# Side-chain swaps in a nanobody against a phage tail assembly protein

The surface covered by this nanobody combined a largely hydrophobic patch on the target's helices with neighbouring loops and several acidic side chains. The target was a phage tail assembly protein from Hyphomicrobiales, or possibly one domain of it. All structures and binding effects described here were predicted, and none were measured.

Target sequence: MTAITLKRPVEFEGRTYSTLDIEEPTVGGIEAYEKAQASGATETAALVAMLVVETGWPEGALRKVRSSDFKVIAGALFPLAEPAGDTGA

Starting nanobody: EVQLVESGGGQVETGGSLRLSCQASGSLFNLYTVAWFRQRPGKEREFVATIAPVGGDTTYGSSVKGRFTISRDNAKSTVYLQMNSLKPEDTAVYYCYARFWSFESWGQGTQVTVSS

Predicted structure:
């Protein structure tokens, strides 16, 4: 689990959204991504659909996240591609 | 879960170029971080390059930086490794590797041979 604090918190519908926890996505989040992808959504929109499930943030709040903050969130969703056990694979 | 198939290996002269492809199957490819590893004769498998799924950030091993370029085409579910200025020490089996949290997959590898 990675806790992320936005550099630029989001105001949406009278609430402030500033910190979210990122961990391994659930089947529900993956399904949300797949459904969006199958219906022709952009990659960003499909990721937002997953994040709604995974974080509980409203879609509108996620859509207001600045691109640099979104890059940090995406980095936590997609850890570095190293084999388990590091060297010697 | 994805399955990976490498292609594009072969024999090339020193100074030449080669492009490897890693074709993925599966609807989730866009969520995977993808990397190339290689195993040189008598050596352990070593990191070559990686590309993140979002934003496309890349990282390279020191021995290939400036000569190799990793790229991805999510529409084709494919990752490429463009290898320029090849040297005999680049001779290895090159493996495609993809990871999304606990899910990981390796290709079967493709041989690259750089002759003097």
């Amino acid at each position: 689990m990675t806790a992320i604090t936005l550099k630029r918190p989001v105001e949406f519908e009278g609430r402030t959204y500033s910190t979210l926890d990122i961990e391994e996505p659930t089947v529900g989040g993956i399904e949300a991504y797949e459904k969006a992808q199958a219906s022709g959504a952009t990659e960003t929109a499909a990721l937002v659909a997953m994040l709604v499930v995974e974080t509980g943030w409203p879609e509108g709040a996620l859509r207001k996240v600045r691109s640099s903050d979104f890059k940090v969130i995406a980095g936590a969703l997609f850890p570095l591609a190293e084999p388990a056990g590091d060297t010697g694979a | 879960e994805v399955q990976l198939v490498e292609s594009g290996g072969g024999q090339v002269e020193t100074g030449g170029s080669l492009r490897l492809s890693c074709q993925a199957s599966g609807s989730l490819f866009n969520l995977y971080t993808v990397a190339w590893f290689r195993q040189r004769p008598g050596k352990e498998r070593e990191f070559v390059a990686t590309i993140a799924p979002v934003g496309g950030d890349t990282t390279y091993g020191s021995s290939v930086k400036g000569r190799f370029t990793i790229s991805r085409d999510n529409a084709k579910s494919t990752v490429y490794l463009q290898m320029n200025s090849l040297k005999p020490e680049d001779t290895a089996v090159y493996y495609c590797y993809a990871r999304f949290w606990s899910f990981e997959s390796w290709g079967q590898g493709t041989q690259v041979t750089v002759s003097s």

Each candidate was made from the best design so far and compared with it. Residues are numbered sequentially along each chain, and CDR1, CDR2 and CDR3 are the nanobody's binding loops.

Candidate 1. The binder's phenylalanine 103, a CDR3 residue that only grazed target Glu24, was changed to tyrosine. The result was likely on par with the starting design, and the swap was not kept. Tyr103 made no lasting contact, which suggested that the added hydroxyl had no partner within reach.

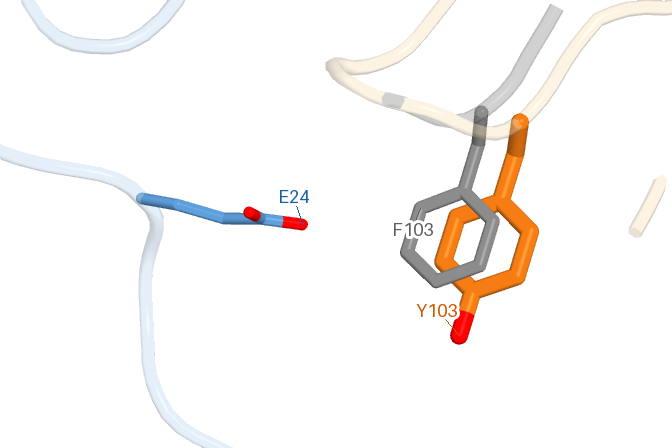
Phenylalanine 103 (gray) to tyrosine (orange), with target Glu24 in blue. These views use one predicted model apiece and draw its polar contacts as dashes; the discussion ignores those that don't recur across predictions.

Candidate 2. Phenylalanine 100 to histidine replaced a CDR3 ring that rested against target Pro25, Ile30 and Phe78. Introducing it was predicted to lower binding, so Phe100 stayed. The complex could not be modelled reliably, but a smaller, more polar ring would plausibly suit those hydrophobic neighbours less well.

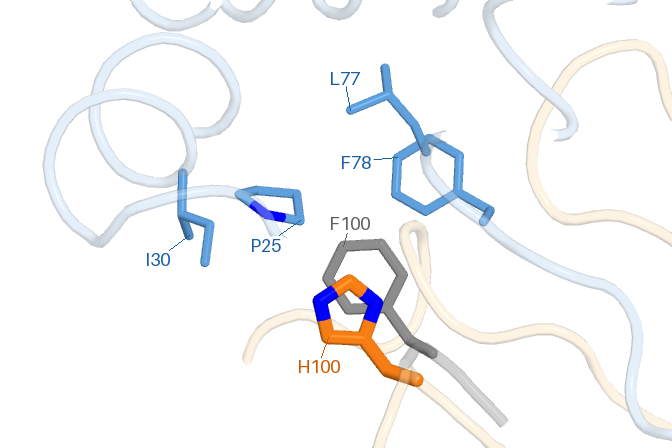
Phenylalanine 100 to histidine, with target Pro25, Ile30, Leu77 and Phe78.

Candidate 3. Tyrosine 97 to valine, also in CDR3, removed a ring that lay against target Ala81 and Pro83. This binder was expected to underperform the starting design and was set aside. Its placement on the target was uncertain. Aromatic rings often stack well on proline, and valine may have been too short to substitute.

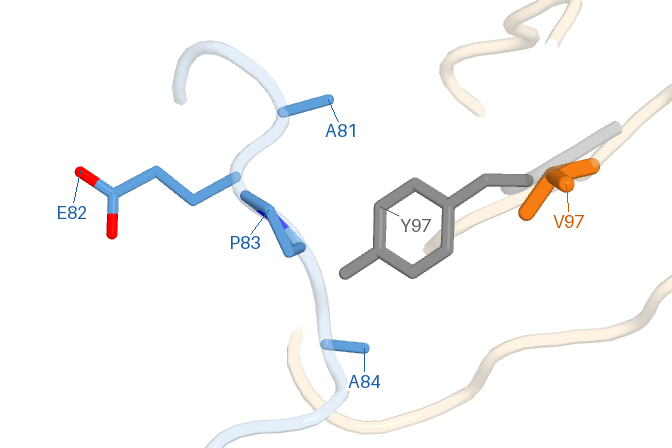
Tyrosine 97 to valine, with target Ala81, Glu82, Pro83 and Ala84.

Candidate 4. Valine 34 to leucine enlarged a CDR1 residue that had no stable contact with the target. It likely bound about as well as the starting design and was not retained. Leu34 also stayed out of the interface, but the binder shifted: its Asn30 settled against target Glu43, while its Thr33 and Phe37 lost their packing against target Ala81 and Pro83, respectively.

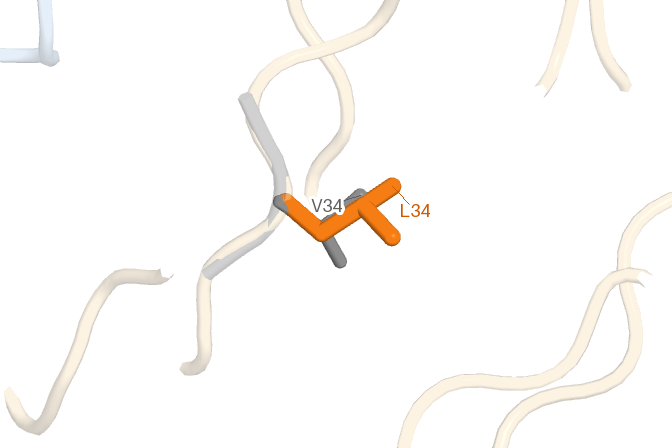
Valine 34 to leucine, with no target residue near enough to draw.

Candidate 5. Serine 27 to tyrosine was paired with phenylalanine 100 to tyrosine. In CDR1, Ser27 had hydrogen-bonded to target Glu34 and made a backbone hydrogen bond with target Gln37, while Phe100 had touched target Pro25, Ile30 and Phe78. The pair was predicted to weaken binding and was dropped. No dependable structure emerged. Either the bulk at 27 or a hydroxyl in the hydrophobic patch could have been responsible.

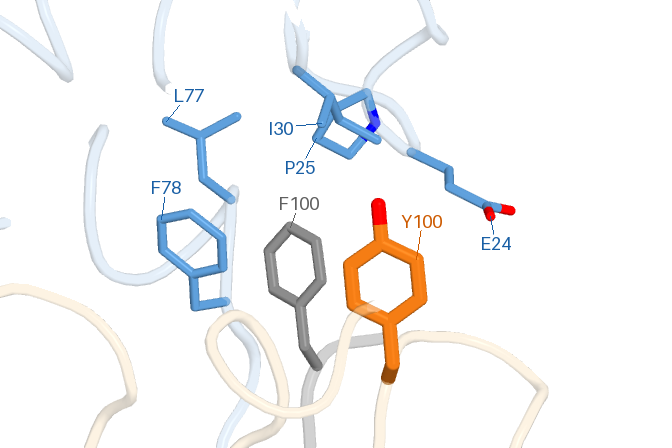
Phenylalanine 100 to tyrosine, with target Pro25, Ile30, Leu77 and Phe78.

Candidate 6. Phenylalanine 100 to valine put a small branched side chain where the binder's ring had met target Pro25, Ile30 and Phe78. This candidate fell below the starting design in predicted binding and was discarded. Its contacts could not be assigned with confidence. Since neither valine nor histidine had stood in for phenylalanine, the site probably needed both size and a nonpolar surface.

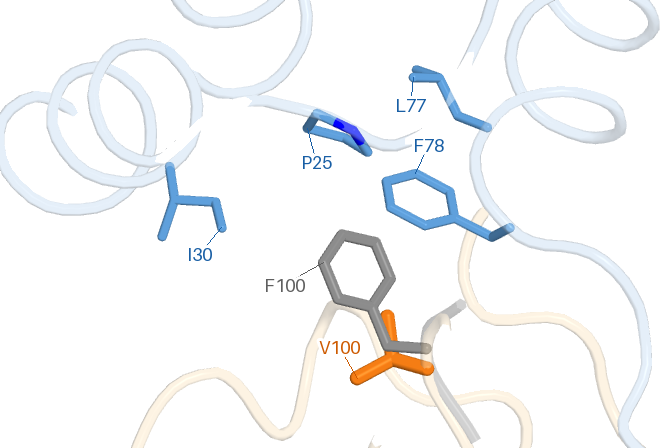
Phenylalanine 100 to valine, with target Pro25, Ile30, Leu77 and Phe78.

Candidate 7. Glycine 55 to phenylalanine added a side chain at a CDR2 position with no consistent target contact. The result was likely a better binder, and it became the best design so far. Phe55 lay against Phe70, Lys71 and Ala74 on a target helix. Burying this extra nonpolar surface probably outweighed the loss of contact between binder Phe100 and target Ile30.

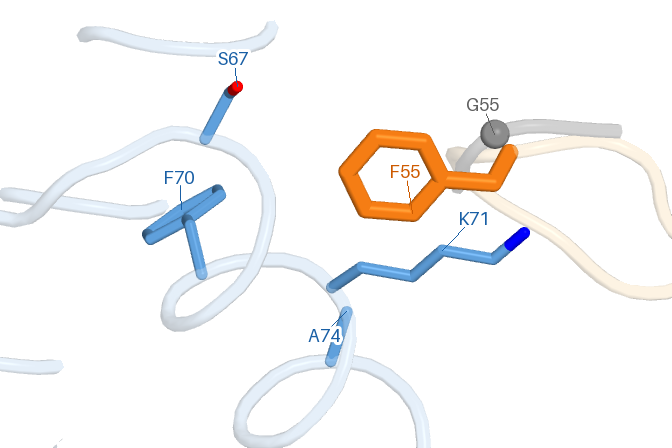
Glycine 55 to phenylalanine, with target Ser67, Phe70, Lys71 and Ala74.

Candidate 8. Threonine 33 to serine removed a methyl group from a CDR1 residue that, in the Phe55 design, touched target Leu80. The swap was predicted to leave binding intact and was not adopted. Ser33 still reached Leu80, so the methyl seemed dispensable. Elsewhere, binder Phe100 regained target Ile30, while CDR1 lost contacts from Ser27 to target Gln37 and from Leu28 to target Tyr33.

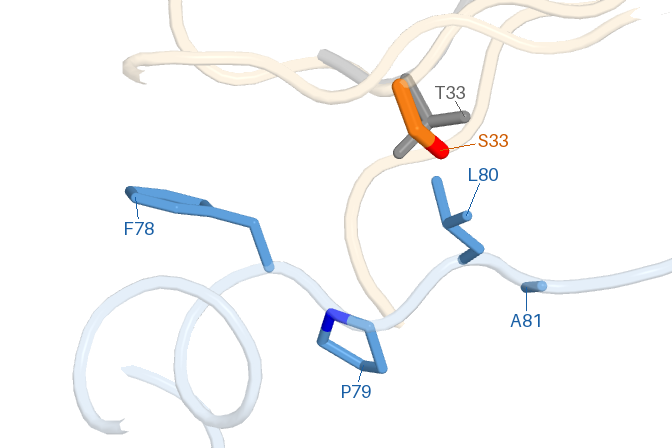
Threonine 33 to serine, with target Phe78, Pro79, Leu80 and Ala81.

Candidate 9. Serine 27 to asparagine changed the binder residue that hydrogen-bonded with target Glu34 and Gln37. This binder roughly matched the best design so far in computed binding, and serine stayed. Asn27 found no regular partner, and binder Leu28 and Arg99 lost their packing against target Tyr33 and Ala81. The serine's hydrogen bonds may have been worth little, as is common where water can replace them.

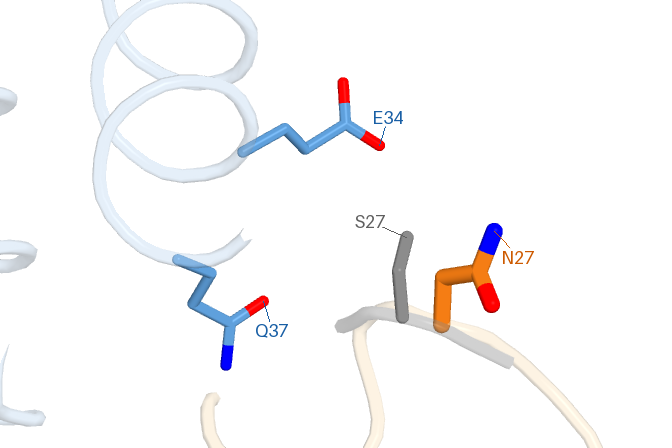
Serine 27 to asparagine, with target Glu34 and Gln37.

Candidate 10. Threonine 59 to lysine placed a long, positive side chain at a CDR2 position that had made no lasting target contact. It likely gave a stronger binder and was carried forward with Phe55. Lys59 ran along target Leu80 and Glu82 and formed a salt bridge with the glutamate, so both reach and charge probably helped. Binder Thr50 also gained a hydrogen bond to the backbone of target Ala81, while some CDR3 contacts rearranged.

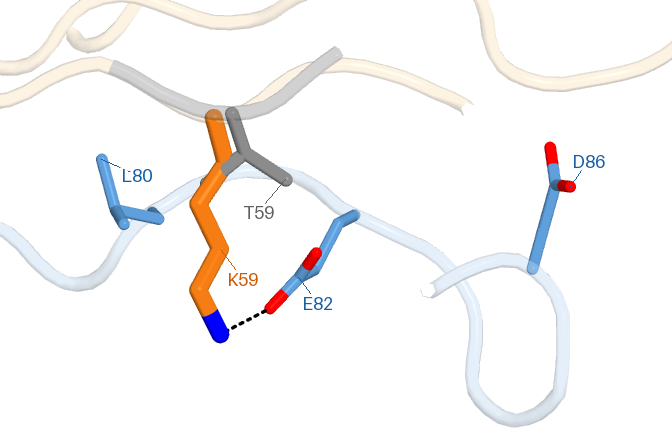
Threonine 59 to lysine, with target Leu80, Glu82 and Asp86.

Candidate 11. Tryptophan 101 to tyrosine shrank a CDR3 side chain that covered target Glu23, Glu24, Pro25 and Leu77 and hydrogen-bonded to the Leu77 backbone. Introducing it lowered predicted binding, so tryptophan remained. Tyr101 kept that bond but no longer reached Glu23, and hydrogen bonds from binder Thr50 to target Ala81 and from binder Ser102 to target Glu24 disappeared. The breadth of tryptophan's double ring apparently mattered.

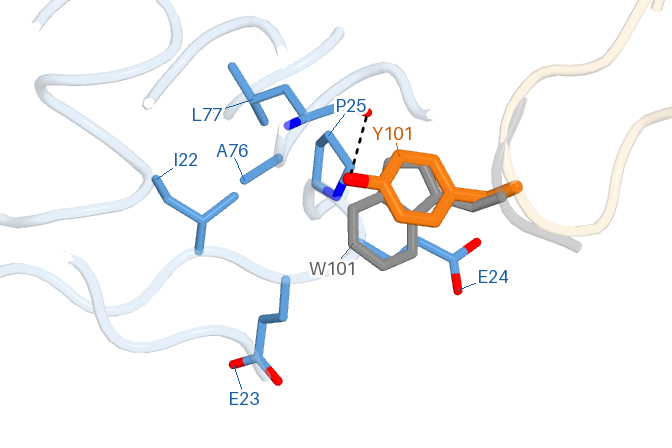
Tryptophan 101 to tyrosine, with target Glu23, Glu24, Pro25 and Leu77.

Candidate 12. Aspartate 57 to tryptophan replaced a CDR2 residue that formed a salt bridge with target Lys71. This binder was expected to underperform the best design so far and was not kept. Trp57 leaned on target Lys71 and Gly75, and binder Phe100 lost touch with target Ile30. The new packing probably could not repay the loss of the charge pair.

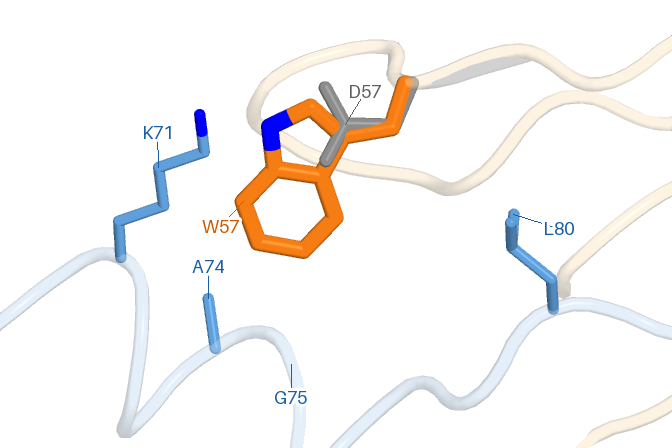
Aspartate 57 to tryptophan, with target Lys71, Ala74, Gly75 and Leu80.

Candidate 13. Aspartate 57 to tryptophan was combined with tryptophan 101 to tyrosine, altering both the salt bridge to target Lys71 and the ring over target Glu23, Glu24, Pro25 and Leu77. The result was likely a far poorer binder and was rejected. Each new side chain made the same contacts as it had alone, and binder Thr50 and Ser102 again lost their hydrogen bonds. The two penalties appeared to accumulate.

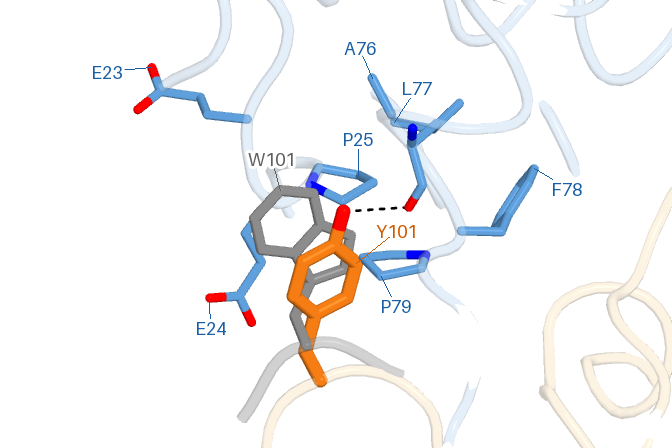
Tryptophan 101 to tyrosine, with target Glu23, Glu24, Pro25, Leu77 and Pro79.

Candidate 14. Asparagine 30 to isoleucine changed a CDR1 residue that touched and hydrogen-bonded to target Glu43. The swap was predicted to reduce binding and was dropped. Ile30 lay against target Tyr33 and Gln37 instead, and binder Ser102 lost its bond to target Glu24. Isoleucine's side chain cannot donate a hydrogen bond, which may explain why it was less suited to a place beside glutamate.

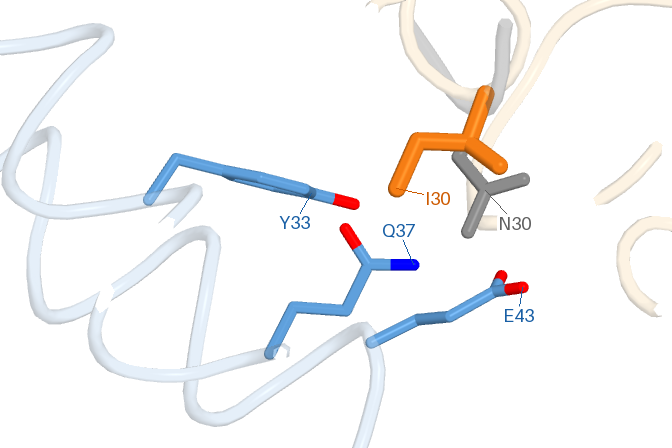
Asparagine 30 to isoleucine, with target Tyr33, Gln37 and Glu43.

Candidate 15. Arginine 99 to lysine came with tryptophan 101 to tyrosine, both in CDR3. Arg99 had only brushed target Leu80 and Ala81, whereas Trp101 had covered target Glu23, Glu24, Pro25 and Leu77. This binder trailed the best design so far in modelled binding, and neither swap was kept. Lys99 had no settled contact, Tyr101 missed Glu23, and the binder's Thr50 and Ser102 hydrogen bonds were lost. The resemblance to candidate 11 suggested that tyrosine was enough to explain the decline.

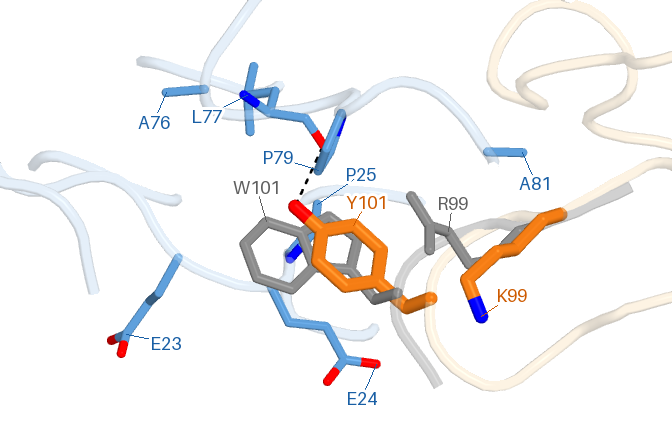
Tryptophan 101 to tyrosine and arginine 99 to lysine, with target Glu23, Glu24, Pro25, Leu77 and Ala81.

Candidate 16. Threonine 33 to serine was paired with arginine 99 to lysine. Binder Thr33 now touched target Leu80 and Ala81 and hydrogen-bonded to the backbone of target Pro79, while Arg99 skimmed Leu80 and Ala81. The pair likely made a better binder, and both swaps were carried forward. Ser33 kept its packing but bonded to the Ala81 backbone instead, Lys99 settled against Ala81, and binder Trp101 regained target Pro79. Smaller side chains may have let this target loop fit more closely, though neither swap was tested alone on this design.

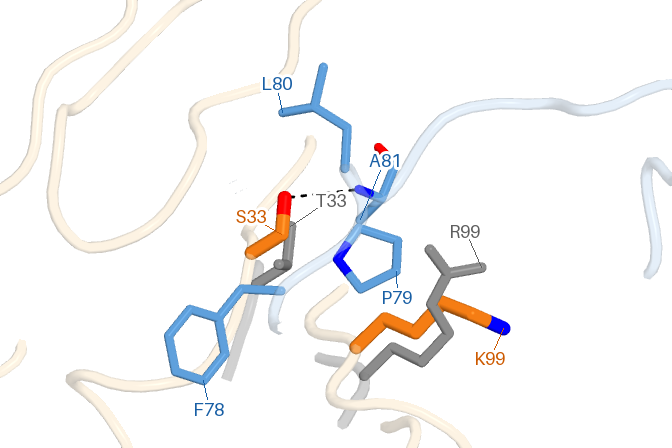
Threonine 33 to serine and arginine 99 to lysine, with target Phe78, Pro79, Leu80 and Ala81.

Candidate 17. Serine 27 to glutamate came with threonine 50 to serine. Binder Ser27 had hydrogen-bonded to target Glu34, and Thr50 in CDR2 had touched target Leu80 and bonded to the Ala81 backbone. Introducing both was predicted to lower binding sharply, and they were discarded. Glu27 brought a negative charge close to Glu34, Ser50 made only glancing contact, and binder Ser33's hydrogen bond moved back to target Pro79. Repulsion and a looser hold on the loop were both plausible causes, and their shares could not be separated.

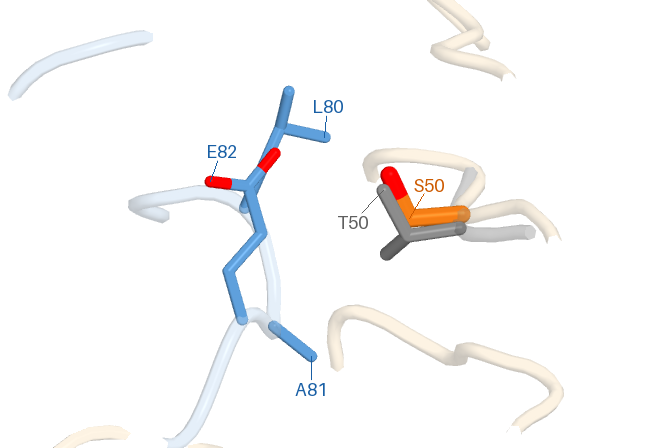
Threonine 50 to serine, with target Leu80, Ala81 and Glu82.

The best design overall was candidate 16, carrying glycine 55 to phenylalanine, threonine 59 to lysine, threonine 33 to serine and arginine 99 to lysine. It was predicted to bind far better than the starting nanobody, with moderate confidence in its modelled interface.

Final nanobody: EVQLVESGGGQVETGGSLRLSCQASGSLFNLYSVAWFRQRPGKEREFVATIAPVFGDTKYGSSVKGRFTISRDNAKSTVYLQMNSLKPEDTAVYYCYAKFWSFESWGQGTQVTVSS

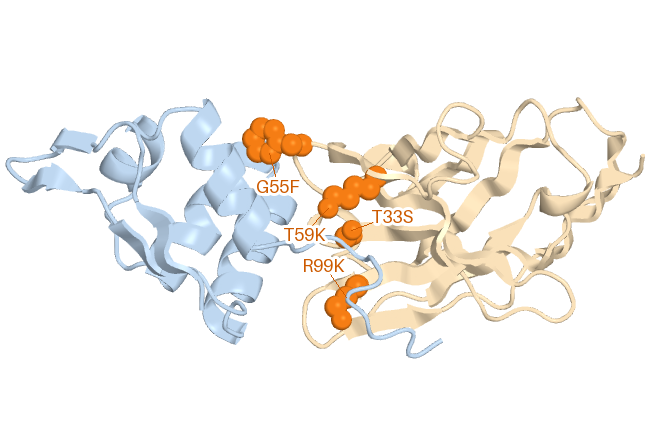
The final complex, with the target pale blue, the binder pale orange and the side chains that differ from the start as orange spheres.

Against this target, the predictions favored large aromatic side chains on nonpolar surfaces. In CDR3 these were Phe100 against target Pro25, Ile30 and Phe78, Trp101 across target Glu23 to Pro25 and Leu77, and Tyr97 beside target Ala81. In CDR2, Phe55 extended the coverage to target Phe70, Lys71 and Ala74. Binder Leu28, Leu31, Pro53 and Val54 also lay on the target, but were never varied.

Around that packing, the predictions favored complementary polar partners: a negative residue at binder position 57 for target Lys71, a long positive one at 59 for target Glu82, and a hydrogen-bond donor at 30 for target Glu43. The target loop at Leu80 and Ala81 was best served by binder Ser33 and Lys99 together, alongside Thr50. Binder positions 27, 34 and 103 tolerated the mild swaps tried.

The predictions argued against shrinking the rings at binder positions 97, 100 and 101, making position 100 more polar, or trading the polar interactions at 30 and 57 for hydrophobic bulk. An acidic side chain facing target Glu34 also looked worth avoiding, although that evidence came only from a paired swap.